User: The target is a PemK family protein from Pseudomonadota.

Target sequence: MIPLVPGDIWCHHAYYRDAQNNCRRKYLLVLSDVPGSGDGLVAVFTTKSNGLNTNPPCSLGNPREGYYVGVPGGVLTQESWVAFDSLDFLDEIEVNSLVKVSRTIPTPLLCRVLRCLLQSSDITNLQARHIGNTVARLGCP

Starting minibinder: SEKELKELIERLVETLENEGFIFEGEELDKLREFMRENMKIIEHMNKKEFLAAIRKFALEKVGRDFN

Predicted complex (target, then binder):
Amino acid sequence: MIPLVPGDIWCHHAYYRDAQNNCRRKYLLVLSDVPGSGDGLVAVFTTKSNGLNTNPPCSLGNPREGYYVGVPGGVLTQESWVAFDSLDFLDEIEVNSLVKVSRTIPTPLLCRVLRCLLQSSDITNLQARHIGNTVARLGCP
Amino acid sequence: SEKELKELIERLVETLENEGFIFEGEELDKLREFMRENMKIIEHMNKKEFLAAIRKFALEKVGRDFN
Repeated sequence: MIPLVPGDIWCHHAYYRDAQNNCRRKYLLVLSDVPGSGDGLVAVFTTKSNGLNTNPPCSLGNPREGYYVGVPGGVLTQESWVAFDSLDFLDEIEVNSLVKVSRTIPTPLLCRVLRCLLQSSDITNLQARHIGNTVARLGCP
Repeated sequence: SEKELKELIERLVETLENEGFIFEGEELDKLREFMRENMKIIEHMNKKEFLAAIRKFALEKVGRDFN
């Protein structure tokens, strides 16, 4: 069982297949573990703004919701947002297929992302519960 | 688990209060029971869906219109 630490960034090498049937990778932000299982709650980083702001970094409402995290570094070389419409629970099998990258989201930034995320209309009630627990455990201001 | 269910219910009550849906006394008890009975559906709702469901509950079961 691989420990899931909120703020860690993981790579999913075969997240989807494009129109040419090529595997496309995505980078995932760990938002929470799921107690009593090997599952995890994650969100996808996007480099496509599609209406997302940089300032203020928290975008809520239309056309899209997300949080601007700048250029995270390492393998994530472009300006990036956490996409709030991308939250998903990954089961233990999927989690075990992921590769942790060396970069993380520092706790102060993560707390701002999570606080913005808790205001989102895109997330489900169950997702919000896990995020709120992470906020509490981290002691976010 | 029963603990997780209680925690989710209380978080949802707080969400509703923050959105201006204030229930007190017997109304709050009815709301909690409604959410408990329907949690398998409610937990997968986003905020827009959840508020719509609660607006319907309020009108039909409590007689309140939260427009």

Advisor: All structures and binding effects discussed here are computed predictions, not measurements.

User: The first mutant is E to K at position 43, in the binder's second helix. E43 forms backbone-to-backbone hydrogen bonds with target N125 and L126 and rests against L126. True or false: the mutant binds less tightly than the start.

Advisor: False; predicted binding is roughly equal. Lysine keeps the same contacts, probably because backbone bonds depend little on side-chain charge. The start remains the best design so far.

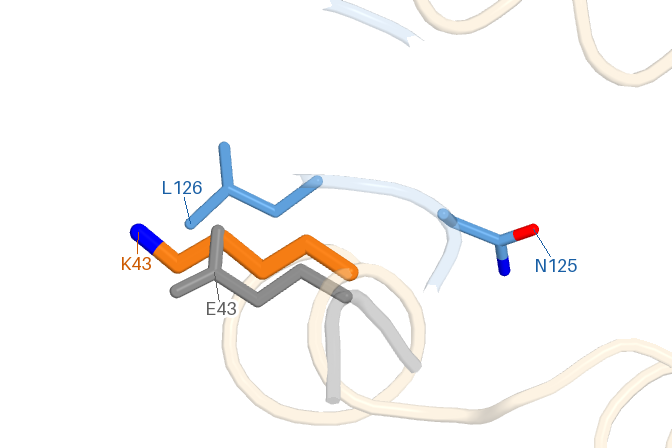
E to K at position 43 beside target N125 and L126, with the old side chain gray, the new one orange and target residues blue. In every panel, a dashed line is a polar contact in that particular model; some don't hold up in repeat predictions, and the text doesn't count them.

User: Before I order E to R at position 43, replacing that same glutamate, does it hurt binding?

Advisor: Yes, predicted binding suffers. The mutant has no reliable placement on the target, so contacts cannot explain why arginine fares worse than lysine.

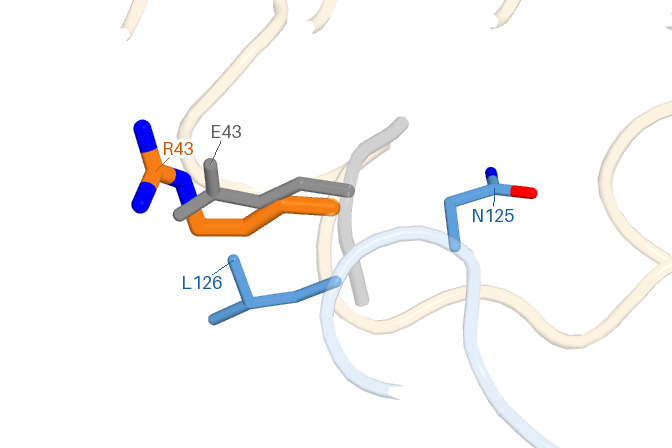
E to R at position 43, with target N125 and L126.

User: K47, in the binder's third helix, lies against target S121. Is K to S at position 47 expected to enhance or reduce affinity?

Advisor: It is expected to reduce it, and the bound arrangement becomes uncertain. Serine may be too short to reach that target loop.

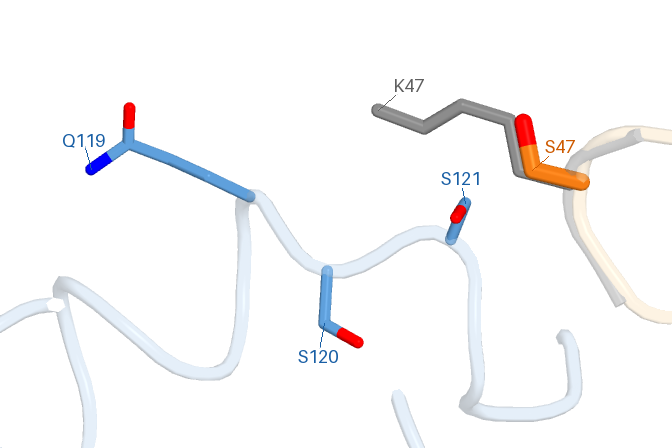
K to S at position 47, with target Q119, S120 and S121.

User: E4, in the binder's first helix, touches target R129. What is your verdict on E to D at position 4?

Advisor: Neutral; predicted binding is flat, so E4 stays. Aspartate keeps the contact and adds a salt bridge to R129, whose benefit may be offset by the cost of shedding water.

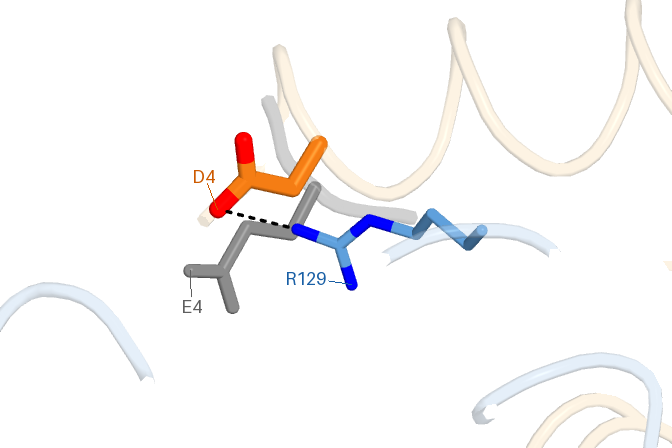
E to D at position 4, with target R129.

User: L12, on the same helix, meets target N125. What does L to Y at position 12 do to affinity?

Advisor: Nothing meaningful; modelled affinity holds steady. Tyrosine still meets N125. Elsewhere, binder E43 gains a salt bridge to target R129, while binder R11 brings a like charge near it, so the effects may cancel.

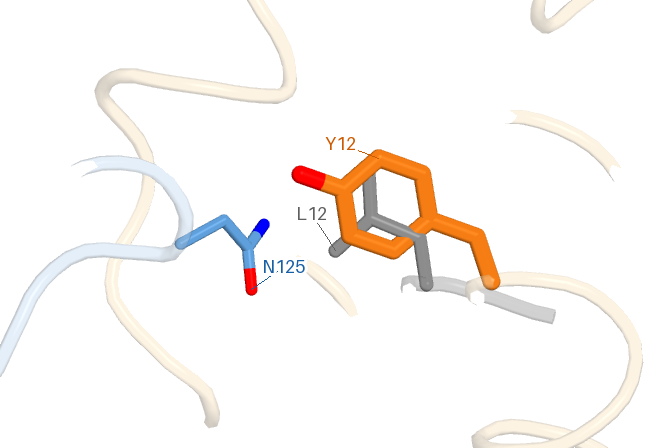
L to Y at position 12, with target N125.

User: Label E to A at position 43, trimming the side chain that touches target L126, as gain, loss or neutral.

Advisor: Neutral, by prediction. Alanine loses the packing against L126 but keeps the backbone bonds to target N125 and L126, suggesting that the backbone does the main work here.

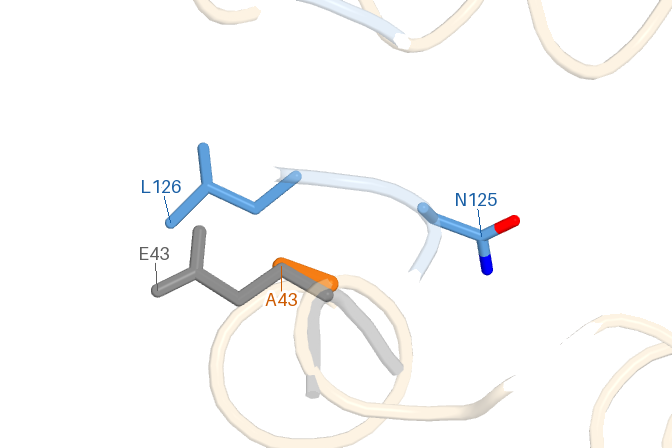
E to A at position 43, with target N125 and L126.

User: True or false: K to T at position 47, replacing the lysine against target S121, loosens binding relative to the best design so far.

Advisor: True, it is predicted to bind less tightly, and no dependable complex emerges. Like serine, threonine lacks lysine's reach and charge, either of which could matter.

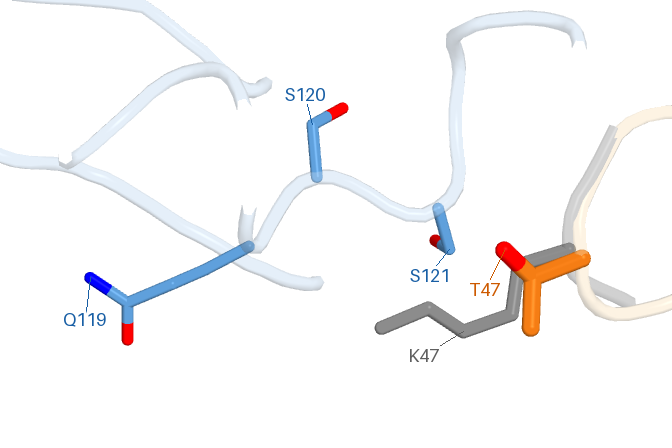
K to T at position 47, with target Q119, S120 and S121.

User: N46, in the loop between the binder's second and third helices, only grazes target S121, D122, I123 and T124. Before I order N to Y at position 46, does it hurt?

Advisor: No, it is predicted to be essentially neutral. The ring settles against D122, I123 and T124, but the extra contact brings no clear advantage, so N46 stays.

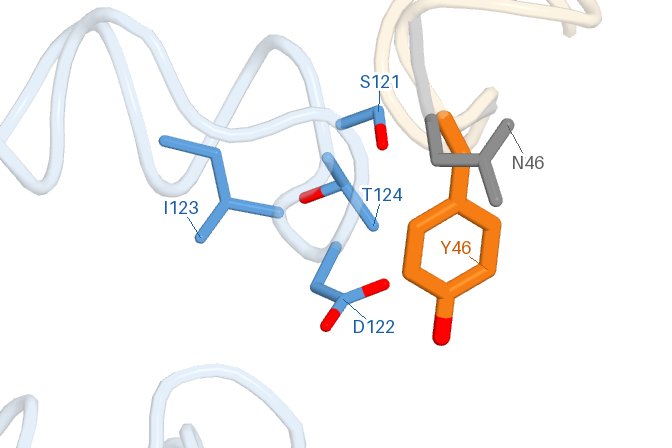
N to Y at position 46, with target S121 through T124.

User: Should N to V at position 46, at that same glancing contact, enhance or reduce affinity?

Advisor: It is expected to reduce it sharply, leaving the binder without a convincing placement. Valine branches close to the backbone and may not suit the loop's shape.

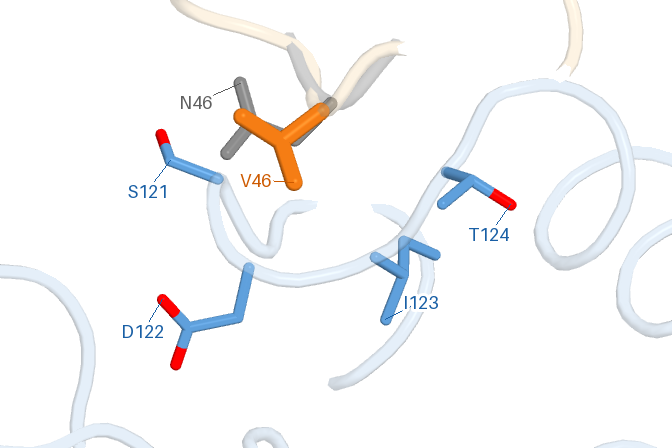
N to V at position 46, laid onto the earlier design's pose, with target S121 through T124.

User: F50, in the binder's third helix, just brushes target N125. What verdict would you give F to L at position 50?

Advisor: Strongly unfavourable; predicted binding drops a long way, and the docking is uncertain. Such a faint contact hardly explains this, so the ring may also support the binder's own core.

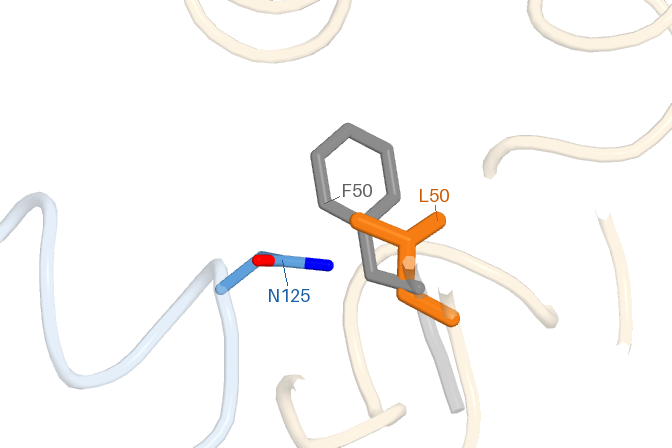
F to L at position 50, with target N125.

User: Returning to the lysine beside target S121, what does K to V at position 47 do to affinity?

Advisor: It greatly lowers predicted affinity, with no trustworthy bound structure. Together with serine and threonine, this suggests that the site favors a long side chain with a charged tip.

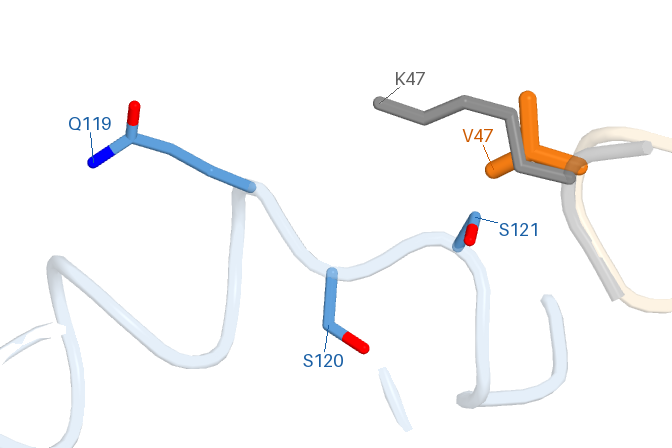
K to V at position 47, with target Q119, S120 and S121.

User: L8, in the binder's first helix, contacts target N125 and R129. Is L to Y at position 8 a gain, a loss or neutral?

Advisor: Neutral in the predictions. Tyrosine lies against R129 and hydrogen-bonds to the N125 backbone, perhaps only replacing a bond to water. The start is still the best design so far.

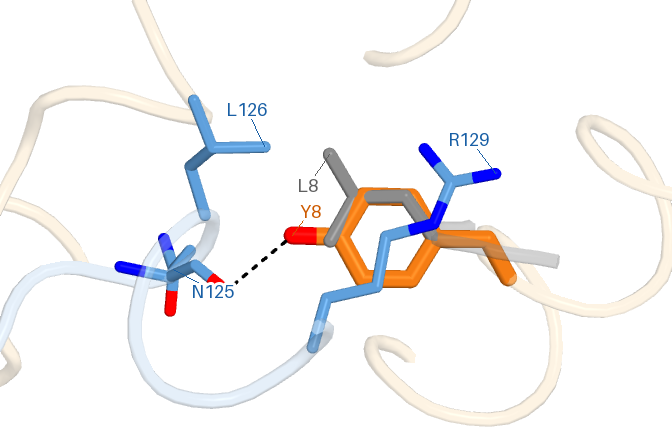
L to Y at position 8, with target N125, L126 and R129.

User: True or false: N to L at position 46, where asparagine skims target S121 through T124, weakens binding.

Advisor: True, predicted binding is far weaker, and no clear docking emerges. Since tyrosine is tolerated, size alone is an unlikely cause; this loop may disfavor branched, purely nonpolar side chains.

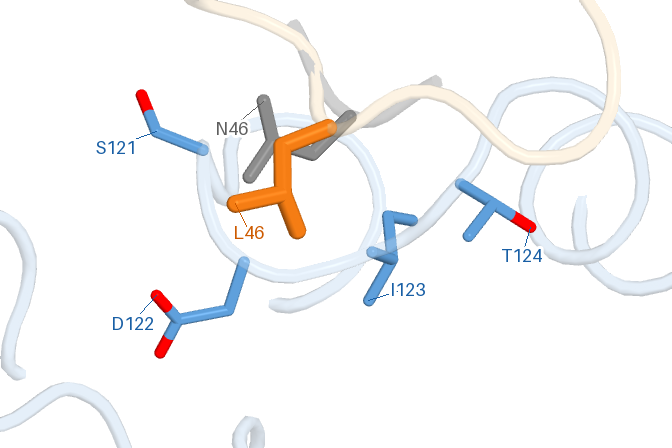
N to L at position 46, laid onto the earlier design's pose, with target S121 through T124.

User: R11, in the binder's first helix, makes only faint contact with target A128, R129, G132 and N133. Before I order R to F at position 11, does it hurt binding?

Advisor: No, it is predicted to help greatly, and this mutant becomes the best design so far. F11 packs against A128 and R129, and binder F50 now sits firmly against target N125. The substitution probably removes repulsion from R129 while covering the nonpolar parts of that target helix.

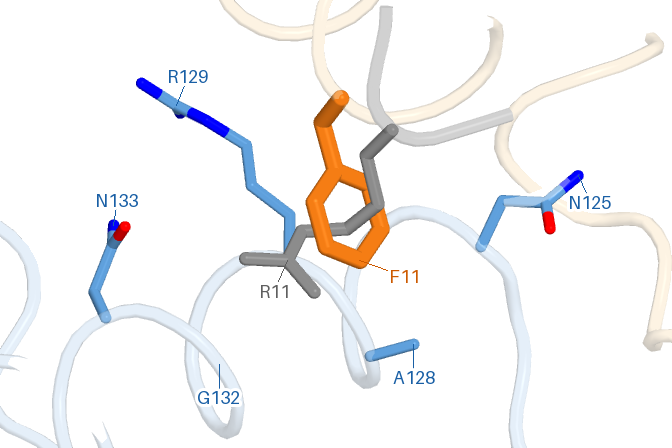
R to F at position 11, with target N125, A128, R129, G132 and N133.

User: With F11 carried forward, take I to S at position 42, in the second helix. Binder I42 hydrogen-bonds through its backbone to target N125. Is this enhancing or reducing?

Advisor: It is expected to reduce affinity severely, and the binder's placement becomes unreliable. Isoleucine's nonpolar bulk may be needed to hold this helix against the rest of the binder.

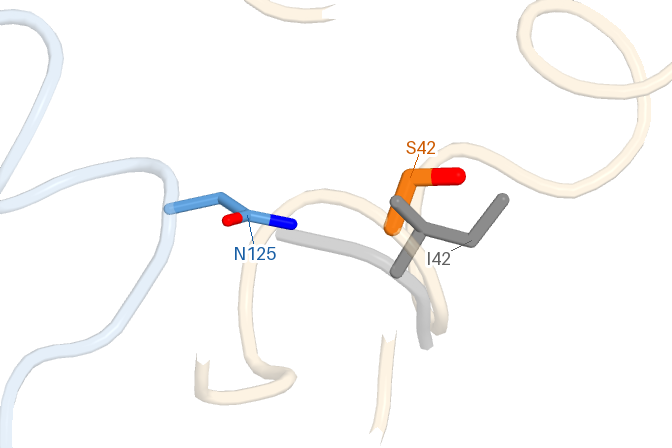
I to S at position 42, with target N125.

User: Now that binder F50 presses on target N125, what is the verdict on F to L at position 50?

Advisor: Very unfavourable; computed binding falls steeply. Leucine scarcely reaches N125, and an added hydrogen bond from the binder's M45 backbone to that residue does not compensate. The larger ring seems to fill space that leucine cannot.

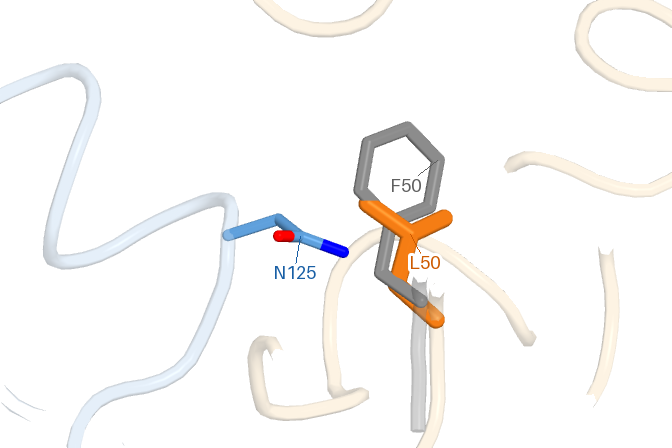
F to L at position 50, with target N125.

User: In the best design so far, L8 leans on target R129. What does L to F at position 8 do to affinity?

Advisor: It raises predicted affinity, so F8 joins F11 in the best design so far. The ring spans target N125, L126 and R129, probably covering the helix more fully. Tyrosine's neutral result comes with binder R11 present, so the difference cannot be pinned on its hydroxyl.

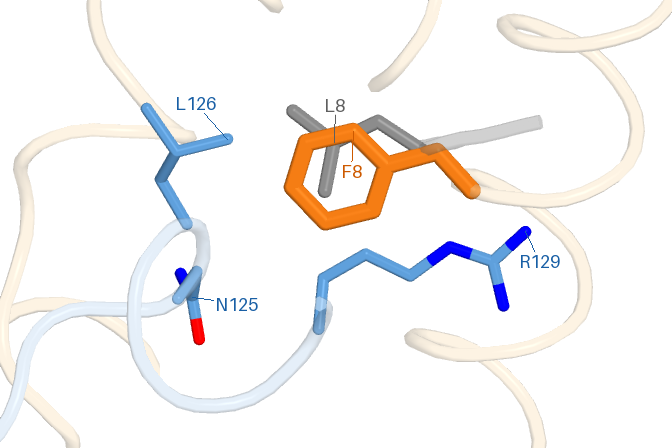
L to F at position 8, with target N125, L126 and R129.

User: On that design, label I to N at position 42, whose backbone bonds to target N125, as gain, loss or neutral.

Advisor: A large predicted loss. The backbone bond survives, so the contacts do not explain it. As with serine, a polar side chain may undermine the binder's internal packing.

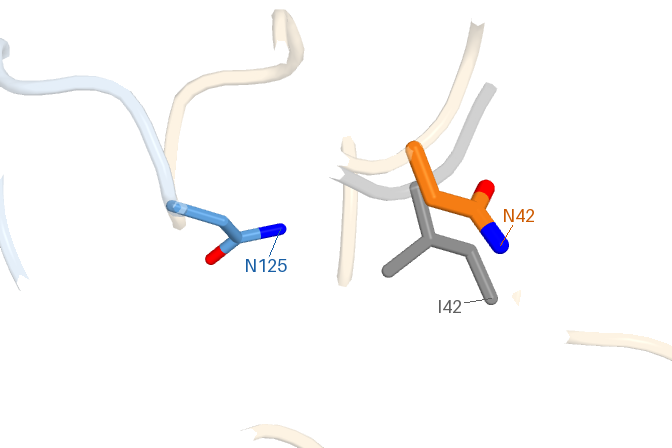
I to N at position 42, with target N125.

User: Binder N46 still only brushes target S121 through T124. True or false: with F8 and F11 present, N to L at position 46 weakens binding.

Advisor: True, it is predicted to bind far less tightly, again without a credible bound arrangement. Better packing on the first helix apparently cannot make up for leucine in this loop.

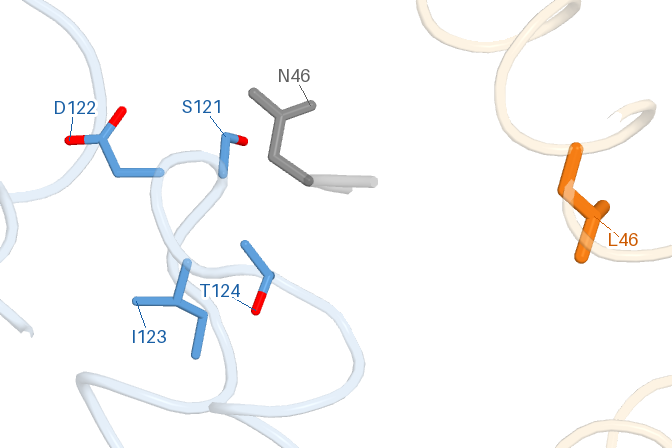
N to L at position 46, laid onto the earlier design's pose, with target S121 through T124.

User: Which design ranks best overall?

Advisor: The one combining R to F at position 11 with L to F at position 8. It is predicted to bind far better than the start, with a confidently modelled interface.

Its sequence: SEKELKEFIEFLVETLENEGFIFEGEELDKLREFMRENMKIIEHMNKKEFLAAIRKFALEKVGRDFN

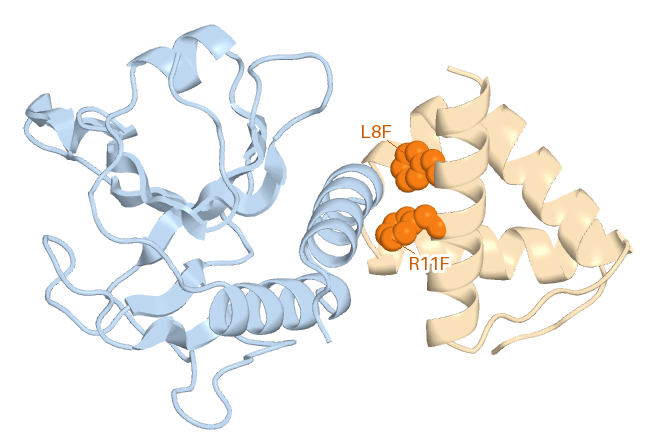
The whole final complex, with the target pale blue, the binder pale orange and the substituted side chains, F8 and F11, as orange spheres.

User: What does this target want from a binder?

Advisor: The predictions favor phenylalanine at binder positions 8 and 11, covering target N125, L126, A128 and R129, with binder E7 forming a salt bridge to R129. Target N125 is the hub: the backbones of binder I42, E43 and M45 hydrogen-bond to it, while L12 and F50 pack against it.

They also favor keeping the binder's nonpolar I42, aromatic F50 and long, charged K47. In the best design, K47 hydrogen-bonds to the backbone of target Q119, while binder K48 touches target S121. There appears to be some latitude at binder positions 4, 12 and 43, though an extra salt bridge or hydrogen bond need not improve predicted binding.

The choices to avoid in the binder are arginine at 11 or 43, small polar residues at 42, valine or leucine at 46, short side chains at 47 and leucine at 50.